A lysine on one of the target's helices stood out at this site, its charged tip meeting an aspartate of the binder while aromatic rings lay against its stem. The target was a DUF4440 domain-containing protein from a Candidatus Melainabacteria bacterium, and the binder was a nanobody.

Target sequence: MDTTTVQYEIQVLEDKLVEAELRPDPNFFQTYLDDNAIMVNEGNAAMMKDKVVAAHQPGAGPKFTRVEMFDMQIIDHGTAAVVVCNGEYEMPGKTHKLKFTRTWVKKPEGWRIVSGTVA

Starting nanobody: QVQLQESGGGLVQAGGSLRLSCAASGSLDDFNFMDWDRQAPGKQRELVATIYRNGGITYADSVKGRFTISRDNAKNTVYLQMNSLKPEDTAVYYCNANQYLSFEYARIYWGQGTQVTVSS

The predicted pose of the binder on its target:
Amino acid sequence: MDTTTVQYEIQVLEDKLVEAELRPDPNFFQTYLDDNAIMVNEGNAAMMKDKVVAAHQPGAGPKFTRVEMFDMQIIDHGTAAVVVCNGEYEMPGKTHKLKFTRTWVKKPEGWRIVSGTVA
Amino acid sequence: QVQLQESGGGLVQAGGSLRLSCAASGSLDDFNFMDWDRQAPGKQRELVATIYRNGGITYADSVKGRFTISRDNAKNTVYLQMNSLKPEDTAVYYCNANQYLSFEYARIYWGQGTQVTVSS
Repeated sequence: MDTTTVQYEIQVLEDKLVEAELRPDPNFFQTYLDDNAIMVNEGNAAMMKDKVVAAHQPGAGPKFTRVEMFDMQIIDHGTAAVVVCNGEYEMPGKTHKLKFTRTWVKKPEGWRIVSGTVA
Repeated sequence: QVQLQESGGGLVQAGGSLRLSCAASGSLDDFNFMDWDRQAPGKQRELVATIYRNGGITYADSVKGRFTISRDNAKNTVYLQMNSLKPEDTAVYYCNANQYLSFEYARIYWGQGTQVTVSS
């Protein structure tokens, strides 16, 4: 009932993101990563959008058997939303457990991810 | 953990050729892509060439038609064939490899670099 419009819209996109990591689907990232998005990785170099899109082409990345996000919090800031969640990425013989923070901004063309990090 | 070791740098006259190698201590199939970057004195590091796990290749405009990136999975090695070298190509050349877990998280491994000097 009291889920905001922003929270609803972002939850739909977050569900699509999970599927895009799993299949994989490069078109999701081509569409929903902002051209200037910055992903910070343990204080290392940020991954560029073109590298992310290329890494989701068939055969370009690891083959996951399961991708799940859970304990998701979507904080509505009107034209922005901050997401915090736990995630599990499973492949044969290993499971990686990660904690994500990502920021969505509503642009004229729709919502775009502008930054993210892992803890 | 993965170690990368560059080799093949040196001094060469303009118009000459060099082949750089980047040997990985593990399988190249563990990486989504590998890059060659270069850094000239007083300049920011720039991307030169990328080879993706699925065989895709991209080049910086400044090296298209002169440089060729390739790999040999049996030797766990990535190469940069540099032809028609110019003094502007003088730099320390670094290889790096990206081991991707999610669009927000990759582990990036860097080599120590190899000096390329092109004399006029």

That lysine was Lys51; numbering runs sequentially along each chain, not by an antibody scheme. All structures and outcomes came from computation, and none was measured. Each round made swaps in the parent, the best design so far.

## Round 1: Positions 100 and 101

The first swaps, in CDR3, were tyrosine 100 to arginine and leucine 101 to isoleucine. The tyrosine had hydrogen-bonded to target Glu21 and His56, and the leucine had touched target His96. The pair was expected to strengthen the complex and became the parent. Arg100 kept the His56 bond and formed a salt bridge with Glu21, while Ile101 added target Leu98. Either gain could have helped.

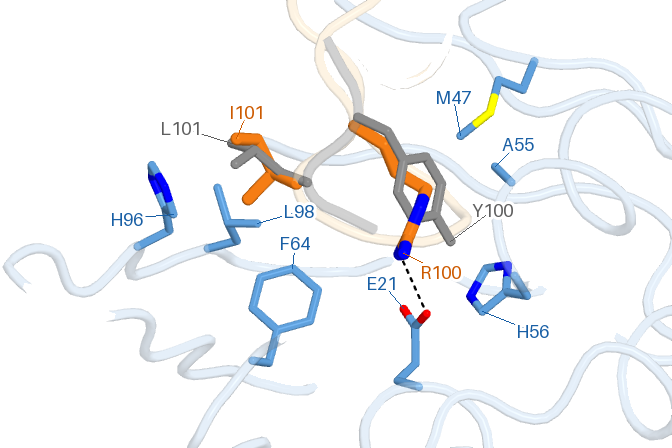
Tyrosine 100 to arginine and leucine 101 to isoleucine near target Glu21, His56 and His96, with old side chains gray, new ones orange and target residues blue. Each close-up shows one of several predicted models, with close polar atoms joined by dashes; the description keeps to bonds found in a majority of the models.

## Round 2: Positions 100 and 102

Arginine 100 to proline came with serine 102 to alanine. The arginine had paired with target Glu21, and the serine had rested on target Tyr89 and Phe100. This variant was predicted to bind less avidly than the parent. Alanine kept the serine's neighbors, but proline touched only target Pro62, making the lost salt bridge a plausible cause.

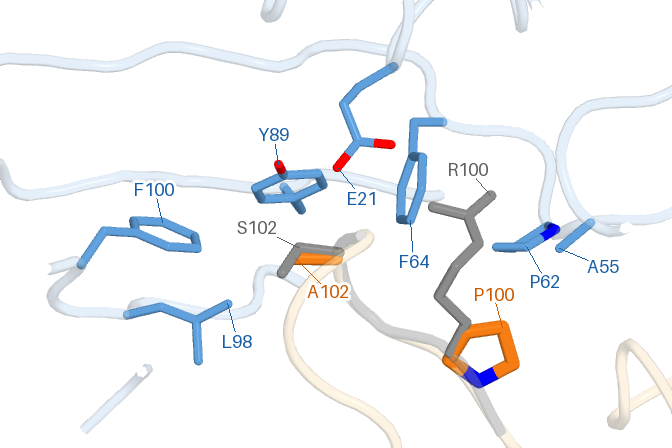
Arginine 100 to proline and serine 102 to alanine, with target Glu21, Pro62 and Tyr89.

## Round 3: Position 103

The swap of phenylalanine 103 to glycine removed a ring surrounded by target Leu17, Phe29, Leu33, Met39 and Ile113. The computed result was a large loss in binding. No reliable pose emerged, suggesting that filling this hydrophobic pocket anchored the nanobody.

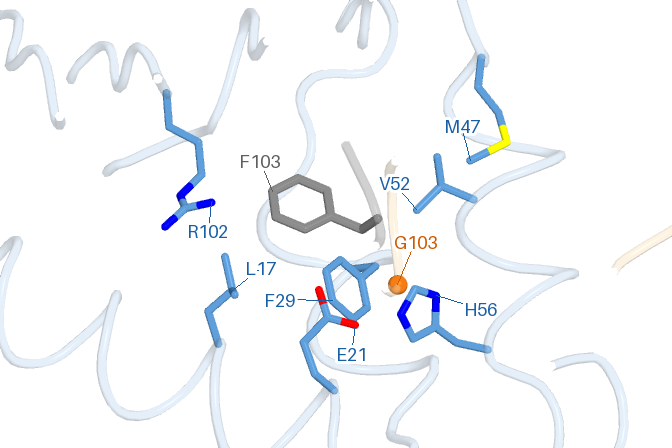
Phenylalanine 103 to glycine, with target Leu17, Glu21 and Phe29.

## Round 4: Position 50

In CDR2, threonine 50 to arginine replaced a residue that only grazed target Lys51. Calculations indicated that the swap favored complex formation, and it was carried forward. Arg50 formed a salt bridge with target Asp50 and lay against Ala54, apparently outweighing its closeness to the positive Lys51.

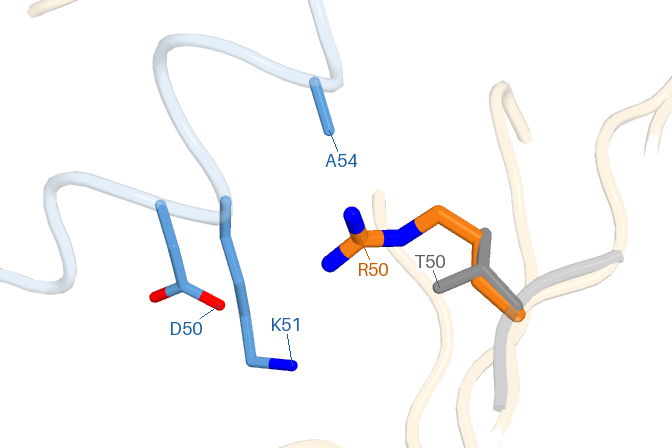
Threonine 50 to arginine near target Asp50, Lys51 and Ala54, with the old binder laid onto the new pose.

## Round 5: Positions 33 and 105

Phenylalanine 33 to asparagine, in CDR1, accompanied tyrosine 105 to methionine. The phenylalanine had covered target Lys51, Ala54 and Ala55; the tyrosine had contacted target Asn41, Glu42, Leu98 and Val118. Introducing both was predicted to leave binding about the same, so the parent stayed. Asn33 skimmed the alanines and Met105 kept only Leu98 and Val118. New hydrogen bonds from binder Asn32, Arg53 and Asn98 to the target backbone may have compensated.

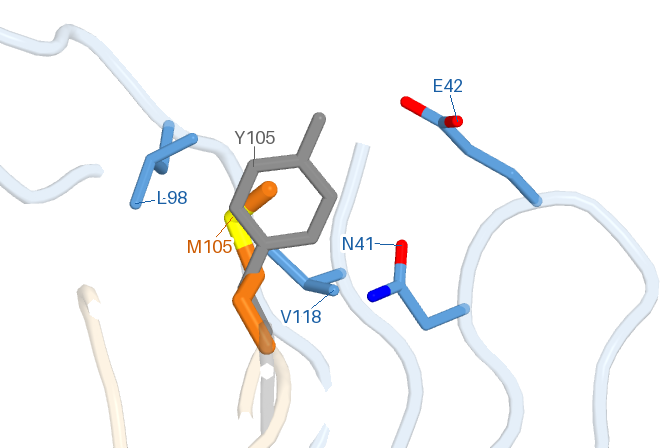
Tyrosine 105 to methionine, with target Asn41, Glu42, Leu98 and Val118.

## Round 6: Positions 33 and 104

Next came phenylalanine 33 to leucine and glutamate 104 to methionine. The ring had lain on the target's Lys51 helix, and the glutamate had formed a salt bridge with target Arg102. Together they were expected to weaken the complex greatly. Without a dependable pose, the blame could not be divided.

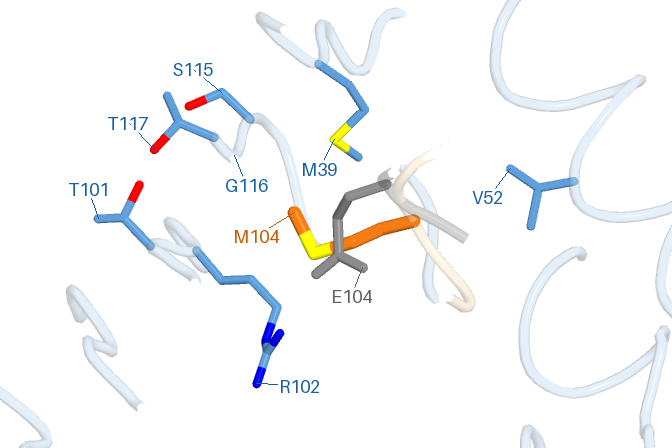
Glutamate 104 to methionine, with target Met39, Val52 and Arg102.

## Round 7: Position 33

Phenylalanine 33 to serine changed the residue covering target Lys51, Ala54 and Ala55. The variant was predicted to bind far less avidly. Serine made no lasting contact, and binder Asp35 and Asp37 lost their salt bridges with Lys51. The ring probably helped seat this patch, although asparagine had been tolerated alongside another swap.

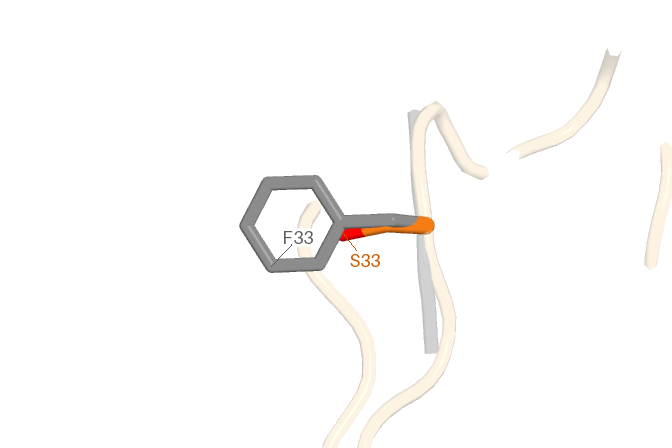
Phenylalanine 33 to serine, with the old binder laid onto the new pose and no target residue near enough to draw.

## Round 8: Positions 32 and 104

Asparagine 32 to tyrosine was paired with glutamate 104 to leucine. The asparagine had touched target Ala60 and Gly61, and the glutamate had engaged target Arg102 and the Asn41 backbone. Modelled binding fell far below the parent's. Tyr32 added target Pro62, while Leu104 kept packing against target Met39 and Phe100 but lost both polar links, possibly the costlier change.

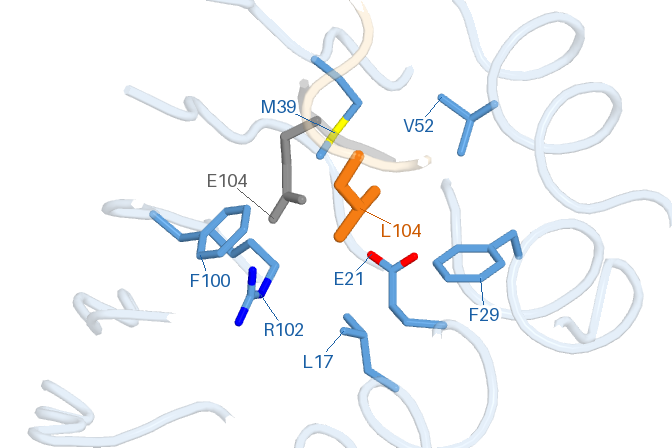
Glutamate 104 to leucine, with target Met39, Phe100 and Arg102.

## Round 9: Position 102

Serine 102 to phenylalanine enlarged a residue lying against target Tyr89 and Phe100. Calculations indicated that this disfavored the complex. The ring additionally reached target His96, Leu98 and Val118, but binder Ile101 and Tyr105 each lost a contact. It may have crowded its own loop.

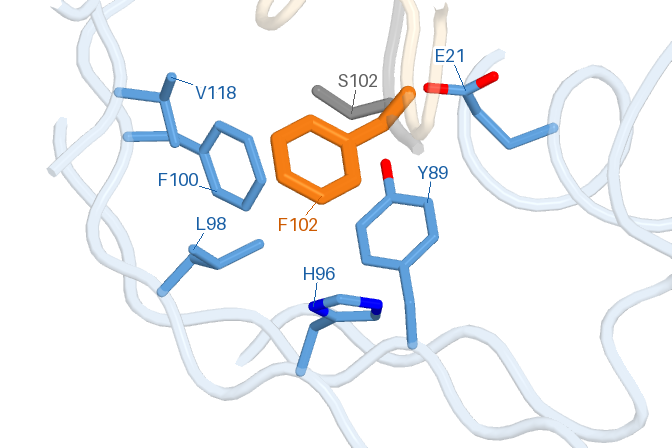
Serine 102 to phenylalanine among target Tyr89, His96, Leu98 and Phe100.

## Round 10: Positions 104 and 107

Glutamate 104 to isoleucine and arginine 107 to lysine altered the salt-bridge partners of target Arg102 and Glu42, respectively. Introducing them was predicted to lower binding. Lys107 preserved its bridge, whereas Ile104 traded its own for packing against target Phe29 and Val52. Hydrophobic contact seemed a poor substitute for the charge pair.

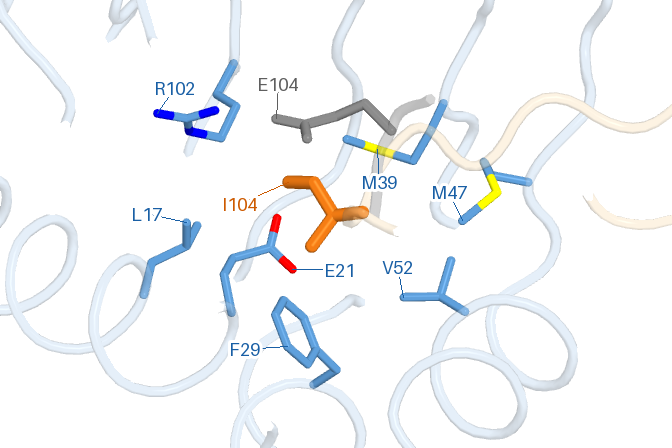
Glutamate 104 to isoleucine, with target Phe29, Val52 and Arg102.

## Round 11: Position 33

Phenylalanine 33 to tyrosine added a hydroxyl to the ring on target Lys51, Ala54 and Ala55. The swap was expected to weaken the complex. Tyrosine kept that packing and hydrogen-bonded to the Lys51 backbone, but binder Arg50 lost its bridge to target Asp50, perhaps through a small shift.

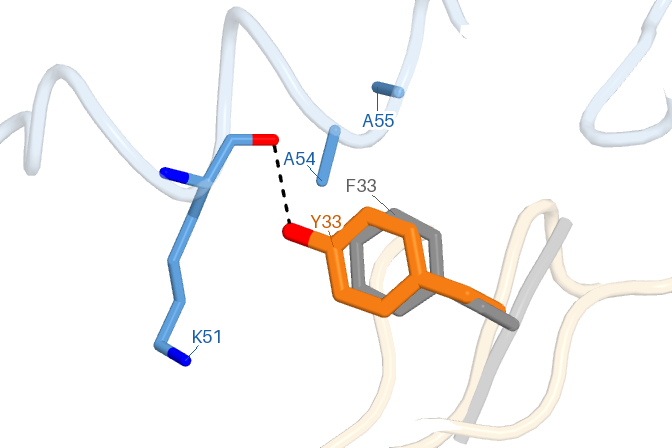
Phenylalanine 33 to tyrosine beside target Lys51, Ala54 and Ala55.

## Round 12: Position 50

Arginine 50 to lysine retained the charge that had met target Asp50. The variant was predicted to bind far less avidly than the parent. Lysine held no stable contact, and binder Phe33 slipped off target Lys51 and Ala54. Arginine's longer reach and flat head probably mattered beyond charge alone.

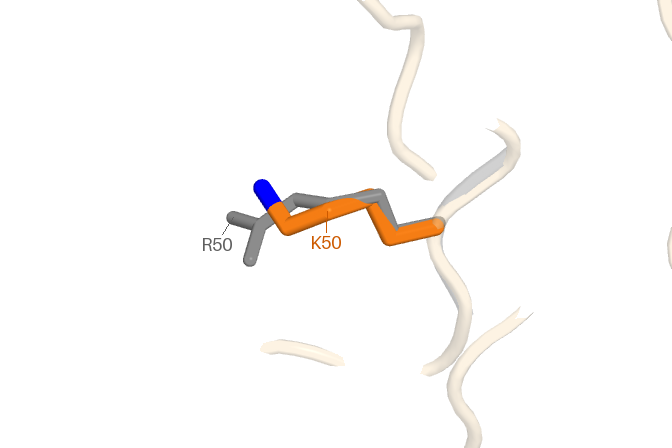
Arginine 50 to lysine, with the old binder laid onto the new pose and no target residue within drawing range.

## Round 13: Position 108

Isoleucine 108 to tryptophan replaced a residue that brushed target Met48 and Lys51. The computed outcome was a loss in binding. Tryptophan settled against Lys51, and the contacts offered no clear explanation.

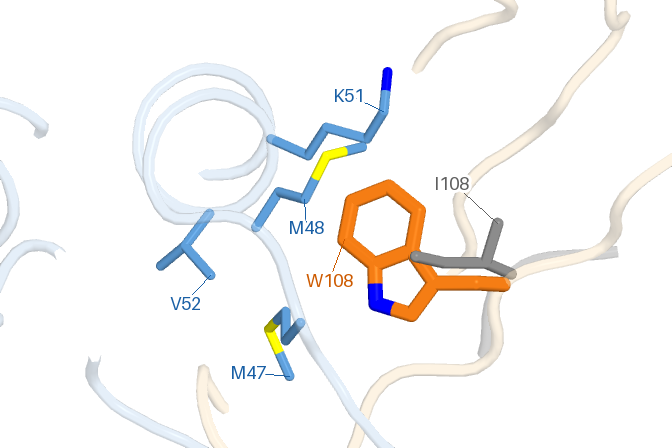
Isoleucine 108 to tryptophan, with target Met48 and Lys51.

## Round 14: Positions 33 and 102

Phenylalanine 33 to arginine was combined with serine 102 to lysine. The former residue had covered target Lys51, and the latter had touched target Tyr89 and Phe100. Calculations indicated that the pair strongly disfavored the complex. No trustworthy pose remained; repulsion from Lys51 and a charge forced against aromatic rings were both possible causes.

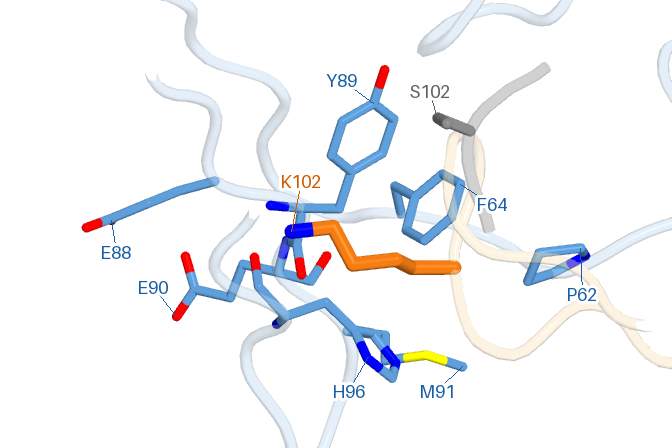
Serine 102 to lysine near target Phe64, Tyr89 and His96, with the variant laid onto the parent's pose.

## Round 15: Position 52

Tyrosine 52 to phenylalanine removed the hydroxyl from a ring touching target Ala54, Gln57 and Ala60. The swap was predicted to leave binding essentially intact, and the parent was retained. The same contacts persisted, suggesting that the ring did the work.

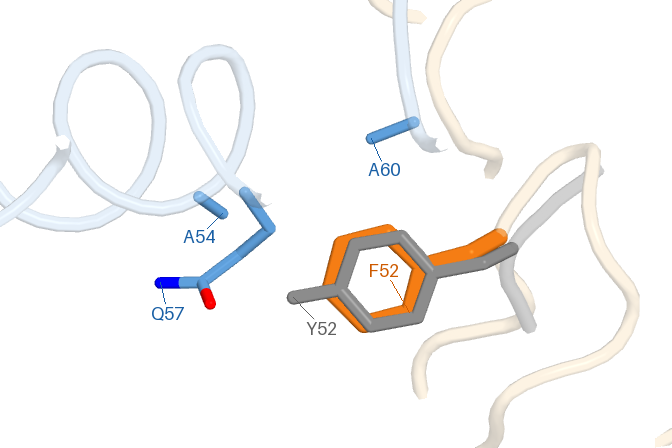
Tyrosine 52 to phenylalanine, with target Ala54, Gln57 and Ala60.

## Round 16: Positions 102 and 104

Serine 102 to proline and glutamate 104 to glycine changed residues that had met target Tyr89 and Arg102, respectively. They were expected to weaken the complex severely. Proline found other neighbors, including target Phe64, but glycine made only glancing contacts and binder Arg100 lost target Glu21. Altered backbone flexibility may have reshaped the loop.

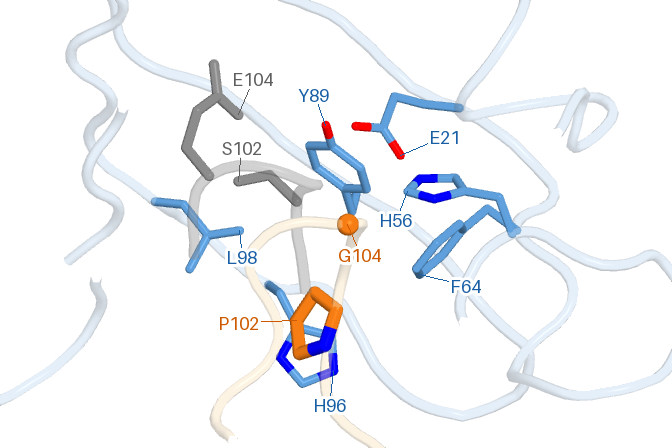
Serine 102 to proline and glutamate 104 to glycine near target Glu21, Phe64 and Tyr89, with the old binder laid onto the new pose.

## Round 17: Positions 54 and 105

Asparagine 54 to aspartate came with tyrosine 105 to threonine. The asparagine had grazed target Pro58 and Gly59, and the tyrosine had hydrogen-bonded to target Glu42 and touched Leu98 and Val118. The variant was predicted to bind more avidly and became the parent. Through their backbones, Asp54 bonded to target Gly59 and Thr105 to target Asn41, while binder Asn32 gained bonds to the backbone of target Ala60 and Gly61. The loops may have seated better, though neither swap was tested alone.

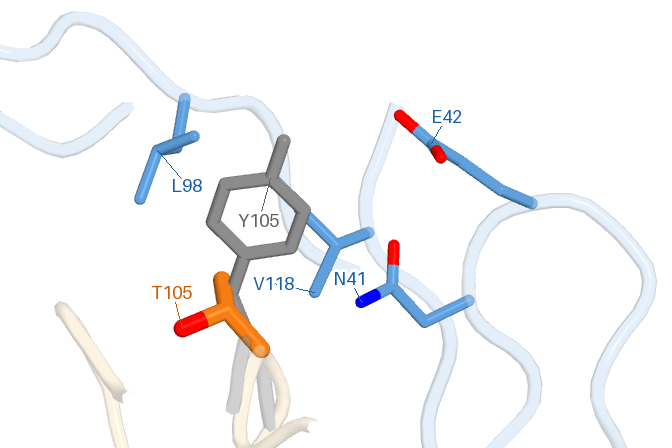
Tyrosine 105 to threonine, with target Asn41, Glu42, Leu98 and Val118.

## Round 18: Positions 52 and 106

Tyrosine 52 to phenylalanine returned with alanine 106 to valine. The tyrosine had lain on target Ala54, Gln57 and Ala60, and the alanine had just reached target Val52. Modelled binding dropped below the parent's. Phe52 kept its contacts and valine pressed against Val52, but the backbone bonds of binder Asp54 and Thr105 disappeared. Since the ring swap had been neutral in the earlier parent, valine was the likelier cause.

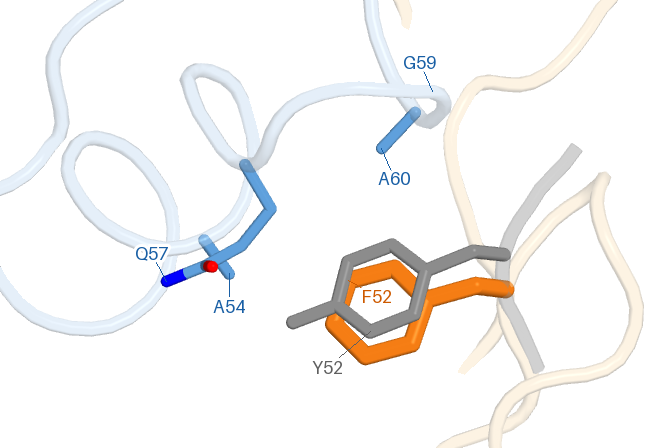
Tyrosine 52 to phenylalanine, with target Ala54, Gln57, Gly59 and Ala60.

## What this target wants

The best design came from round 17 and was predicted to bind far better than the start. It carried Arg50, Asp54, Arg100, Ile101 and Thr105.

Final nanobody: QVQLQESGGGLVQAGGSLRLSCAASGSLDDFNFMDWDRQAPGKQRELVARIYRDGGITYADSVKGRFTISRDNAKNTVYLQMNSLKPEDTAVYYCNANQRISFETARIYWGQGTQVTVSS

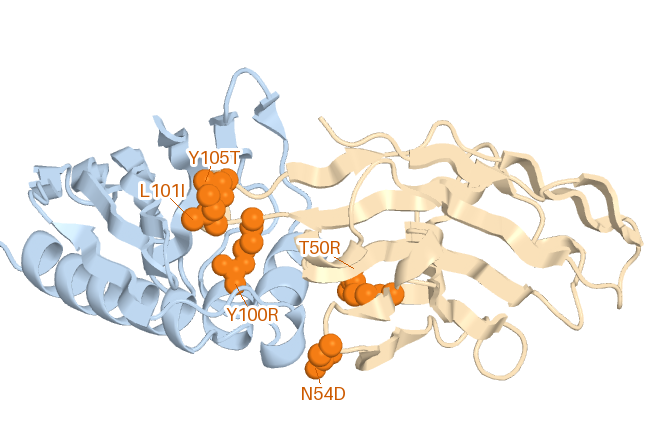
The whole final complex, with the target pale blue, the binder pale orange and side chains that differ from the start as orange spheres.

The predictions favored a CDR3 with Phe103 filling the target's hydrophobic pocket, Arg100 paired with target Glu21, and Glu104 paired with target Arg102. Every variant lacking that glutamate fared worse, though each carried a second swap. Serine suited binder position 102, with hydrophobic Ile101 beside it, and position 105 did not need a ring.

Along the target's Lys51 helix, the predictions favored binder Phe33, acidic Asp35 and Asp37, and either tyrosine or phenylalanine at 52. Position 50 preferred arginine, although its bridge to target Asp50 was absent from the final model. The calculations argued against glycine at binder position 103, lysine at 50, serine or tyrosine at 33, and bulky rings at 102 or 108, even where those rings added contacts.